Designing an antibody Fv against ribosome-binding factor A

The target is ribosome-binding factor A from Cytophagales: MTQSKRQIKFGKQIQKDLSEIFQKDPRHFFGNSLVTVTGVEMSPDLSFAKTYLSVFPIKDAEEVFYRLDDRKSEVRKLLGNKIGKQVRIIPELAFFHDDTEERASHMDRLIDSLDIPPAEENDEDE

The starting Fv, with each chain numbered sequentially, is: VH: QVQLQESGPGLVEPSGTLSLTCAVSGGSIIDYPNWTWVRQTPGTGLEWIGEIRPFGLISYNPSLKSRVTISVDKSKNQFSLKLSSVIAADTAAYYCARLPTSSTQRGYWGQGTLVTVSS VL: DIQMTQSPSSLSASVGDRVSITCRASQNIYAVLNWYQQKPGKAPKLLINAASTLQSGVPSRVSGSGSGTDFTLTISSLQSEDFATYYCQQGVFFPVTFGQGTKVEIK

Computed backbone of the complex, before any changes:
């Protein structure tokens, strides 16, 4: 928790607004994949929003991010229209795969590999 | 290098319309958002009038919103200010500018032009 | 509207002095604070954007710091060309607002 309380709150509002934008036309933005906005991290000057997405099925993630990169300006325009009466800053967007489940699985495999050398063996392994 | 230059009449009659144009050179007005009008008097200091924002959005100072119009001429790479129903208090130095919204953006100001509302 | 309050309103200092000007916002503006220098008869000149990012051509003796509501412009060793009025400006919320200015006079 290295961001200020208000910076985190701003990021959560952007997350809600982006989720609503995508929800209105998910096929346009994601194709046939199921995609969820899982988090938004704001830069200190609010000029940049790191937007984290989970994708199902996971094999479709590259296609989803290709589609979103192609539509990034459109998404930012929709966001600006949604937030823009009182807030001057319309953040630039970057989209990142939230691979939390995949990272958790990788960490489990790493922990298992470290445990193997002291034991023996046969704890296997997964 | 981007440069800004204001032009327009320096004298406007009360109840008339103040009309200024900012010519932008050295960069495309489409590529650099947040083109701004600001005015200054010794008594009121610097006052933001309004600006052209990304995606064609335009925002105005609520104190002036009923009387102000900002517009863009993309083909001439210019943006303009009209302020209607002027009064003596509208006498000021008027600047066109780009006011940055991020740490990676550069700011620019025109040289300014004095507009006097004669009574 | 967000009020931007500068302190002091004016100051006198000698060449070589360290000078600090503060700017306080009436609510959180994150790091979205610009500093401008204005000399008589001239347009304002952007010195610093995003609270601390120095503009090209601005001497390194000029610096900015702060976030949230409290911001500081510092000139570490005042030179004769630093005689001017300085303004802060918030850029997060409409309407965009400026501080009232700080006049720096050379003694």
């Amino acid at each position: 928790m290295t961001q200020s309380k208000r910076q985190i709150k701003f990021g959560k509002q952007i997350q809600k607004d982006l989720s609503e934008i995508f929800q209105k036309d998910p096929r346009h933005f994601f194709g046939n994949s199921l995609v969820t906005v899982t988090g938004v991290e704001m830069s200190p000057d609010l000029s940049f929003a790191k937007t984290y997405l989970s994708v199902f099925p996971i094999k479709d993630a590259e296609e989803v991010f290709y589609r979103l990169d192609d539509r990034k300006s459109e998404v930012r325009k929709l966001l600006g229209n949604k937030i823009g009466k009182q807030v001057r800053i319309i953040p630039e967007l970057a989209f990142f795969h939230d691979d939390t489940e995949e990272r958790a699985s990788h960490m489990d495999r790493l922990i298992d590999s470290l445990d193997i050398p002291p034991a023996e063996e046969n704890d296997e392994d997964e | 290098q981007v440069q800004l230059q204001e032009s327009g009449p320096g004298l406007v009659e009360p109840s008339g319309t103040l009309s200024l144009t900012c010519a932008v050179s050295g960069g495309s007005i489409i590529d650099y958002p947040n083109w701004t009008w600001v005015r200054q008097t010794p008594g009121t200091g610097l006052e933001w009038i309004g600006e052209i924002r990304p995606f064609g959005l335009i925002s105005y100072n609520p104190s002036l919103k009923s009387r102000v119009t900002i517009s863009v001429d993309k083909s001439k790479n210019q943006f303009s200010l009209k302020l209607s129903s002027v009064i003596a208090a509208d006498t000021a130095a008027y600047y066109c500018a780009r006011l940055p919204t991020s740490s990676t953006q550069r700011g620019y100001w025109g040289q300014g032009t004095l507009v006097t509302v004669s009574s | 509207d967000i009020q931007m309050t500068q302190s002091p309103s004016s100051l006198s200092a000698s060449v070589g002095d360290r000078v600090s000007i503060t700017c306080r916002a009436s609510q959180n503006i994150y790091a979205v604070l610009n500093w401008y220098q204005q000399k008589p008869g001239k347009a304002p000149k952007l010195l610093i954007n995003a609270a601390s990012t120095l503009q090209s051509g601005v001497p390194s003796r000029v610096s900015g710091s702060g976030s949230g509501t409290d911001f500081t412009l510092t000139i570490s060793s005042l030179q004769s060309e630093d005689f001017a009025t300085y303004y802060c400006q918030q850029g997060v919320f409409f309407p965009v607002t400026f501080g009232q200015g700080t006049k720096v006079e050379i003694k």

Every structure and outcome here is computed rather than measured, with binding judged by scoring predicted interfaces.

The first design, VH F55K + VH S102R, is predicted to impair binding severely. In the starting Fv, VH Phe55 in CDR-H2 rests against target Arg76 and Lys77, while VH Ser102 in CDR-H3 only grazes target Asp45 and Ser47. The variant cannot be placed reliably, so its contacts are unknown. Lysine beside two basic residues plausibly trades aromatic packing for repulsion, although the new arginine may share the blame. The starting Fv remains the best so far, the incumbent.

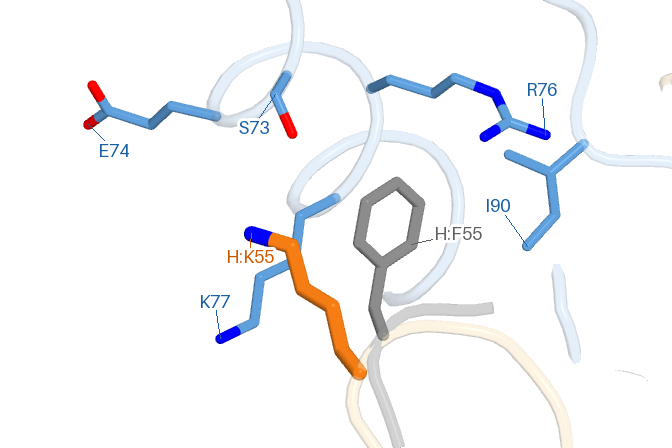
VH F55K is laid onto the earlier pose near target Arg76 and Lys77, with the old side chain gray, the new one orange and target residues blue. Here and below, any dashes link polar atoms that lie close in one sampled model; the discussion ignores those that don't recur across predictions.

With VH T101V + VH S102N, predicted affinity is essentially unchanged. VH Thr101 lies against target Ile89, whereas the similarly shaped valine meets target Arg88. The larger VH Asn102 makes fuller contact with target Ser47 than serine does. This part of CDR-H3 seems to tolerate modest replacements, but neither is kept.

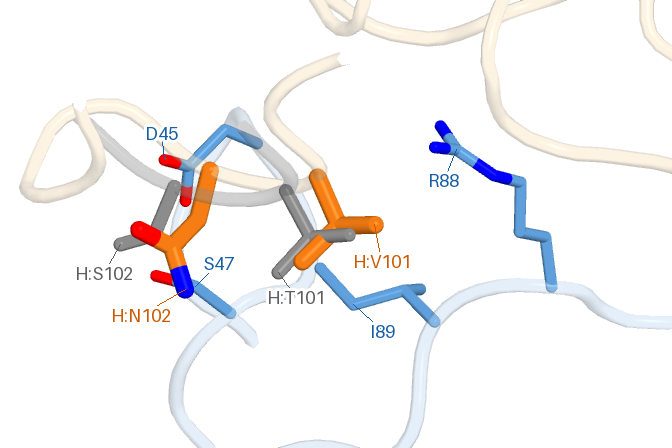
VH T101V + VH S102N is shown with target Asp45, Ser47, Arg88 and Ile89.

VL F94L, in CDR-L3, is predicted to improve binding. Both residues form a backbone-to-backbone hydrogen bond with target Gln86 and sit against target Gln86 and Arg88, but leucine gives up the contact with target Val87. A smaller, more flexible hydrophobic side chain may fit this loop more easily, though the contacts alone do not explain the gain. This design becomes the incumbent.

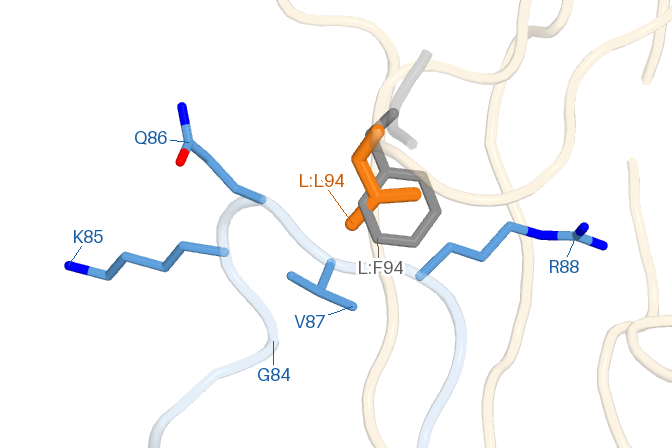
VL F94L is shown beside the target stretch from Gly84 to Arg88.

VL G91S is inferior by the score. The backbone of VL Gly91 hydrogen-bonds to target Arg88. Serine bonds to that arginine through its side chain instead, and VH Thr101 also comes into contact with it. The rearrangement may hold the arginine less favorably in this setting, so recruiting a hydroxyl is not automatically a gain. The incumbent keeps glycine.

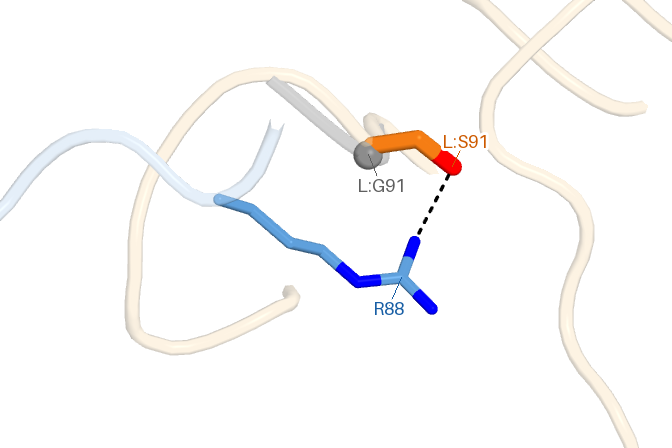
VL G91S is shown next to target Arg88.

VH L99P + VL F93Y leaves predicted binding about where it was. VH Leu99 makes a backbone hydrogen bond to target Arg88, which proline hardly reaches. VL Tyr93 lies against target Val87 just as phenylalanine does. Elsewhere, VH Glu51 and VL Val96 stop packing against target Arg88, while VH Ser103 settles against target Asp45. Gains and losses may offset each other, and the incumbent stands.

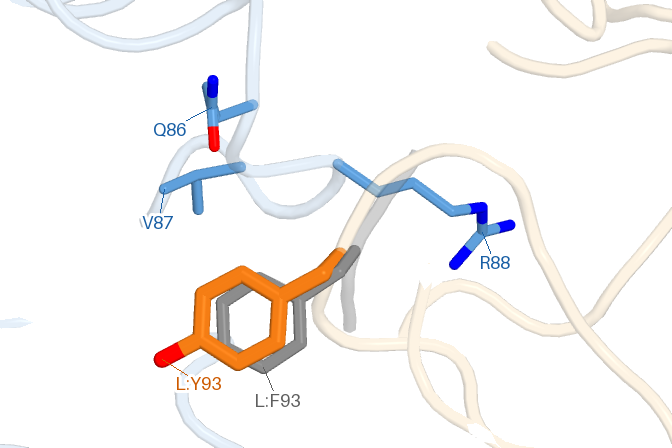
VL F93Y is shown with target Gln86, Val87 and Arg88.

For VL V92I + VL L94P, predicted affinity decreases sharply. In the incumbent, the backbones of VL Val92 and Leu94 pair with those of target Arg88 and Gln86, respectively, and the valine also touches target Leu46. No dependable model of the new complex emerges. Proline lacks an amide hydrogen and restricts the backbone, so it could disrupt this pairing, but the extra bulk of isoleucine cannot be excluded as a cause. Both replacements are dropped.

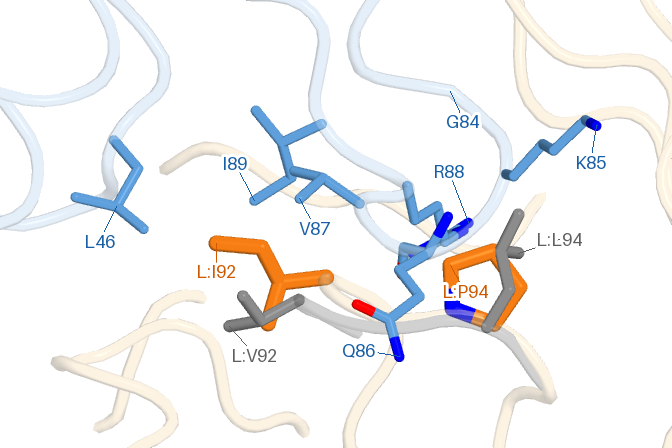
VL V92I + VL L94P is laid onto the earlier pose near target Leu46, Gln86 and Arg88.

The design VH R53H + VL V92Y is far inferior by the score. VH Arg53 hydrogen-bonds to the backbone of target Gly84, Val87 and Arg88, whereas the shorter histidine holds no lasting contact. VL Tyr92 preserves the backbone pairing with target Arg88 but leans on target Val87 and Ile89 in place of Leu46. VH Ser103 also loses its hydrogen bonds to target Asp45, and VL Asn28 leaves target Arg6. Fresh packing by VH Leu57 and Thr101 does not compensate. Losing the arginine's reach and donor groups is a likely cause, though the bulky tyrosine may also shift the interface. The incumbent is unchanged.

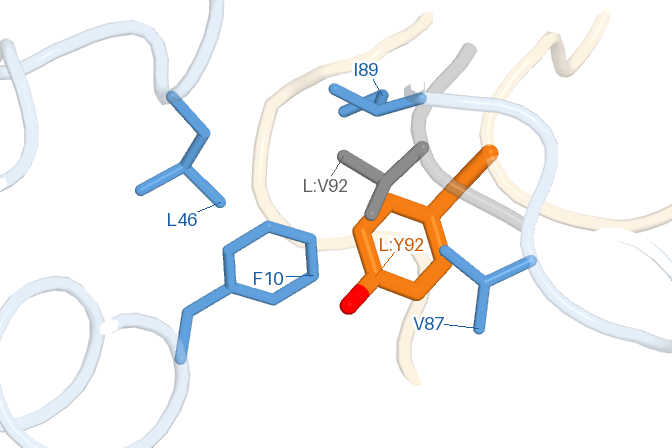
VL V92Y is shown among target Phe10, Leu46, Val87 and Ile89.

With VH P54D + VL N28W, predicted affinity increases. VH Pro54 touches target Ile90, while aspartate forms a salt bridge with target Arg76, complementing a basic patch on that helix. In CDR-L1, VL Trp28 keeps asparagine's contact with target Arg6 and offers it a broad aromatic face. Nearby, VL Tyr30 gains contact with target Gln7. Either replacement could account for the improvement, and both enter the incumbent.

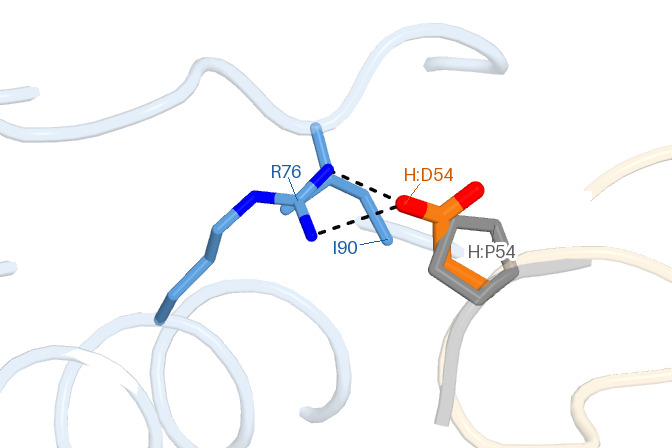
VH P54D is shown with target Arg76 and Ile90.

VL Y30V is predicted to impair binding. VL Tyr30 spans target Arg6, Gln7, Phe10 and Leu46, linking a helix to a neighboring loop. Valine retains only target Leu46, and VL Val32 loses touch with target Ile89. A short, branched side chain apparently cannot cover the surface that the ring does, so tyrosine stays.

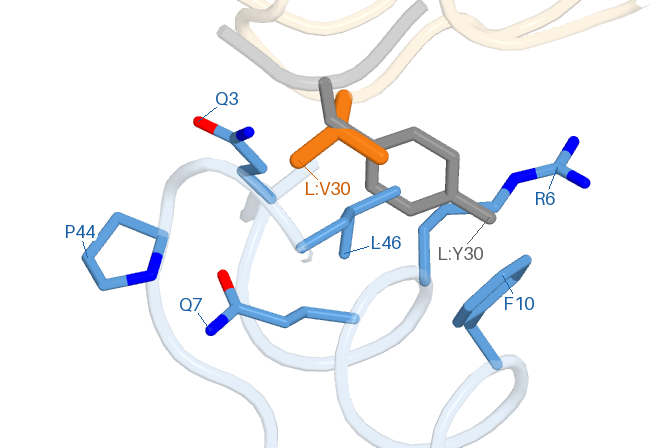
VL Y30V is shown with target Arg6, Gln7, Phe10 and Leu46.

VH D54Q + VL Y30D + VL V92P brings a large decrease in predicted affinity. The variant has no trustworthy placement, so only the old contacts offer clues. Glutamine removes the charge that pairs with target Arg76. Aspartate puts a small charged group where the ring of VL Tyr30 meets target Phe10 and Leu46. Proline may distort the backbone where VL Val92 bonds to target Arg88. Any of these could contribute, and none is carried forward.

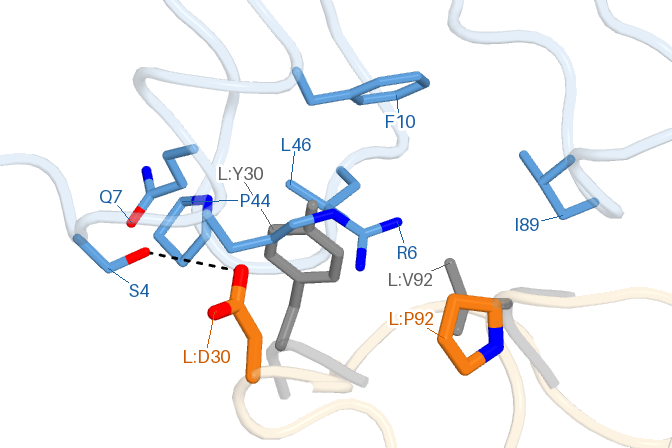
VL Y30D + VL V92P is shown with target Arg6, Phe10, Leu46 and Ile89.

VH L99Q + VL L94F is superior by the score. VH Gln99 lacks leucine's backbone hydrogen bond to target Arg88 and only brushes that residue. VL Phe94 still lies against target Arg88 but loses both bonding and packing with target Gln86. VH Arg53 no longer packs against target Arg88, and VH Ser103 loses a hydrogen bond to target Asp45. The gains lie elsewhere: VL Ala31 packs and pairs its backbone with target Pro44, and VL Ala50 meets target Asp45. The local contacts do not explain the result, which may reflect a small reseating of the Fv. Both replacements join the incumbent.

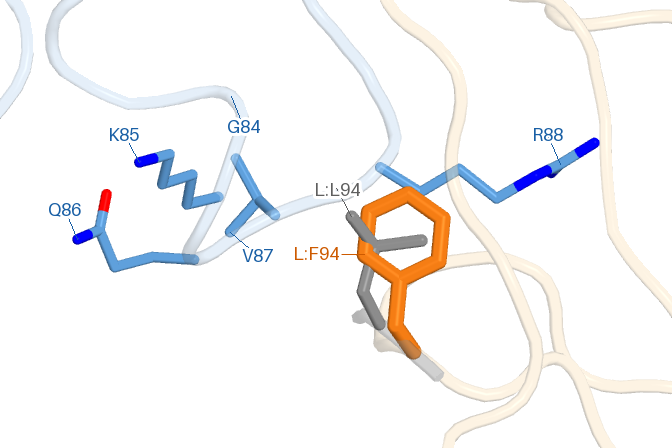
VL L94F is shown with target Gln86, Val87 and Arg88.

VH Y32Q, in CDR-H1, makes no appreciable difference to predicted binding. Neither tyrosine nor glutamine engages the target consistently, which probably explains the indifference. VH Arg53 picks up packing against target Gly84 without evident benefit, and the replacement is not adopted.

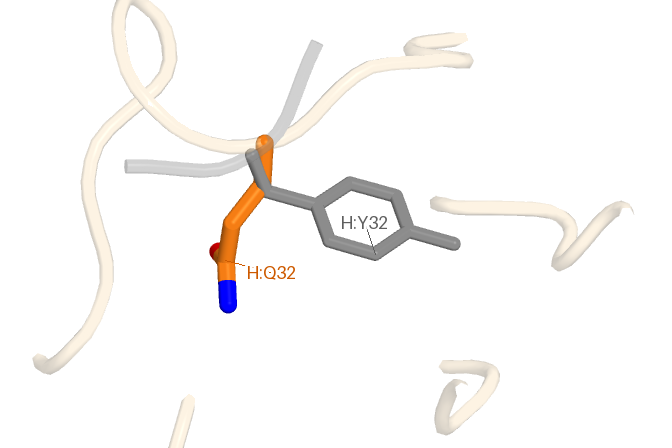
VH Y32Q is shown with no target residue close enough to draw.

The combination VL A31I + VL G91S + VL F94L is predicted to improve binding. VL Ile31 gives up alanine's backbone bond to target Pro44 but extends over both Pro44 and Asp45. VL Leu94 restores the backbone pairing and packing with target Gln86. VL Ser91 now keeps the backbone hydrogen bond to target Arg88 and also rests against it. VH Gln99 gains a backbone bond to that arginine, and VH Arg53 packs against it and target Gly84. Packing is lost between VH Phe55 and target Ile90, VL Ala50 and target Asp45, and VL Val96 and target Arg88.

Serine at VL position 91 was unfavorable alone in an earlier incumbent. Its different bonding here suggests that context matters, although its partners may simply outweigh a cost. All three replacements are carried forward.

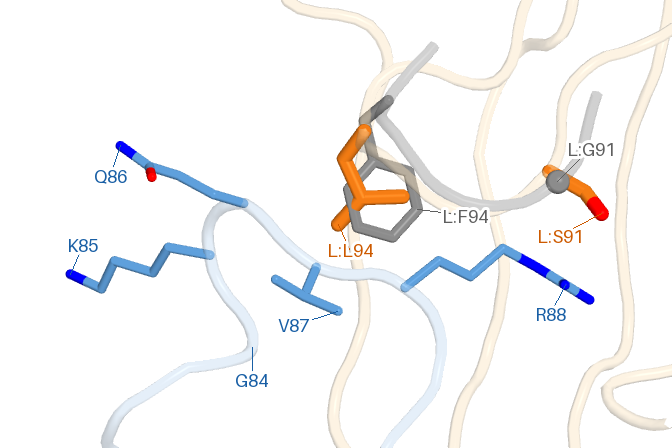
VL F94L + VL G91S is shown along the target stretch from Gly84 to Arg88.

With VH P100S + VL S91A, predicted affinity decreases. Both positions keep their backbone hydrogen bonds to target Arg88, but VL Ala91 lacks serine's packing there, and VH Gln99 loses its backbone bond to the same residue. Proline may hold CDR-H3 in a useful shape, or the hydroxyl of VL Ser91 may help enclose the arginine. The design cannot separate these ideas, and the incumbent is retained.

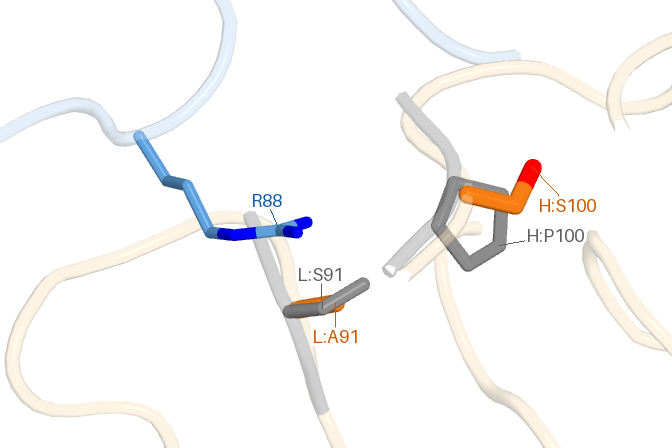
VH P100S + VL S91A is shown around target Arg88.

The best design overall carries VH P54D + VH L99Q + VL N28W + VL A31I + VL G91S + VL F94L. It is far superior to the starting Fv by the score, and its interface is predicted with confidence.

Its sequence is: VH: QVQLQESGPGLVEPSGTLSLTCAVSGGSIIDYPNWTWVRQTPGTGLEWIGEIRDFGLISYNPSLKSRVTISVDKSKNQFSLKLSSVIAADTAAYYCARQPTSSTQRGYWGQGTLVTVSS VL: DIQMTQSPSSLSASVGDRVSITCRASQWIYIVLNWYQQKPGKAPKLLINAASTLQSGVPSRVSGSGSGTDFTLTISSLQSEDFATYYCQQSVFLPVTFGQGTKVEIK

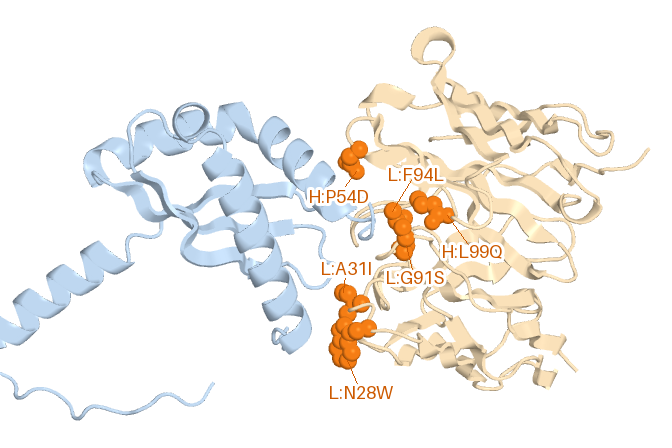
The final complex is shown with the target pale blue, the binder pale orange and side chains that differ from the start as orange spheres.

The predictions favor a binder organized around target Arg88 and its loop. VH Glu51 supplies an acidic partner, and the long VH Arg53 donates hydrogen bonds to the target backbone. The binder's own backbone does much of the rest, at VH positions 99 and 100 and VL positions 91, 92 and 94. The best design has a small residue at VL 91, valine at VL 92, an aromatic ring at VL 93 and leucine at VL 94, where phenylalanine is also workable.

Around this center, the favored design meets target Arg76 and Lys77 with an acid at VH 54 and an aromatic at VH 55. Large rings at VL 28 and 30 cover the target helix bearing Arg6, while hydrophobic VL Ile31 and polar VH Ser103 engage the target loop around Asp45. The predictions argue against shrinking VL Tyr30. On evidence from combined replacements only, they also discourage positive charge at VH 55, shortening VH Arg53, and proline at VL 92 or 94.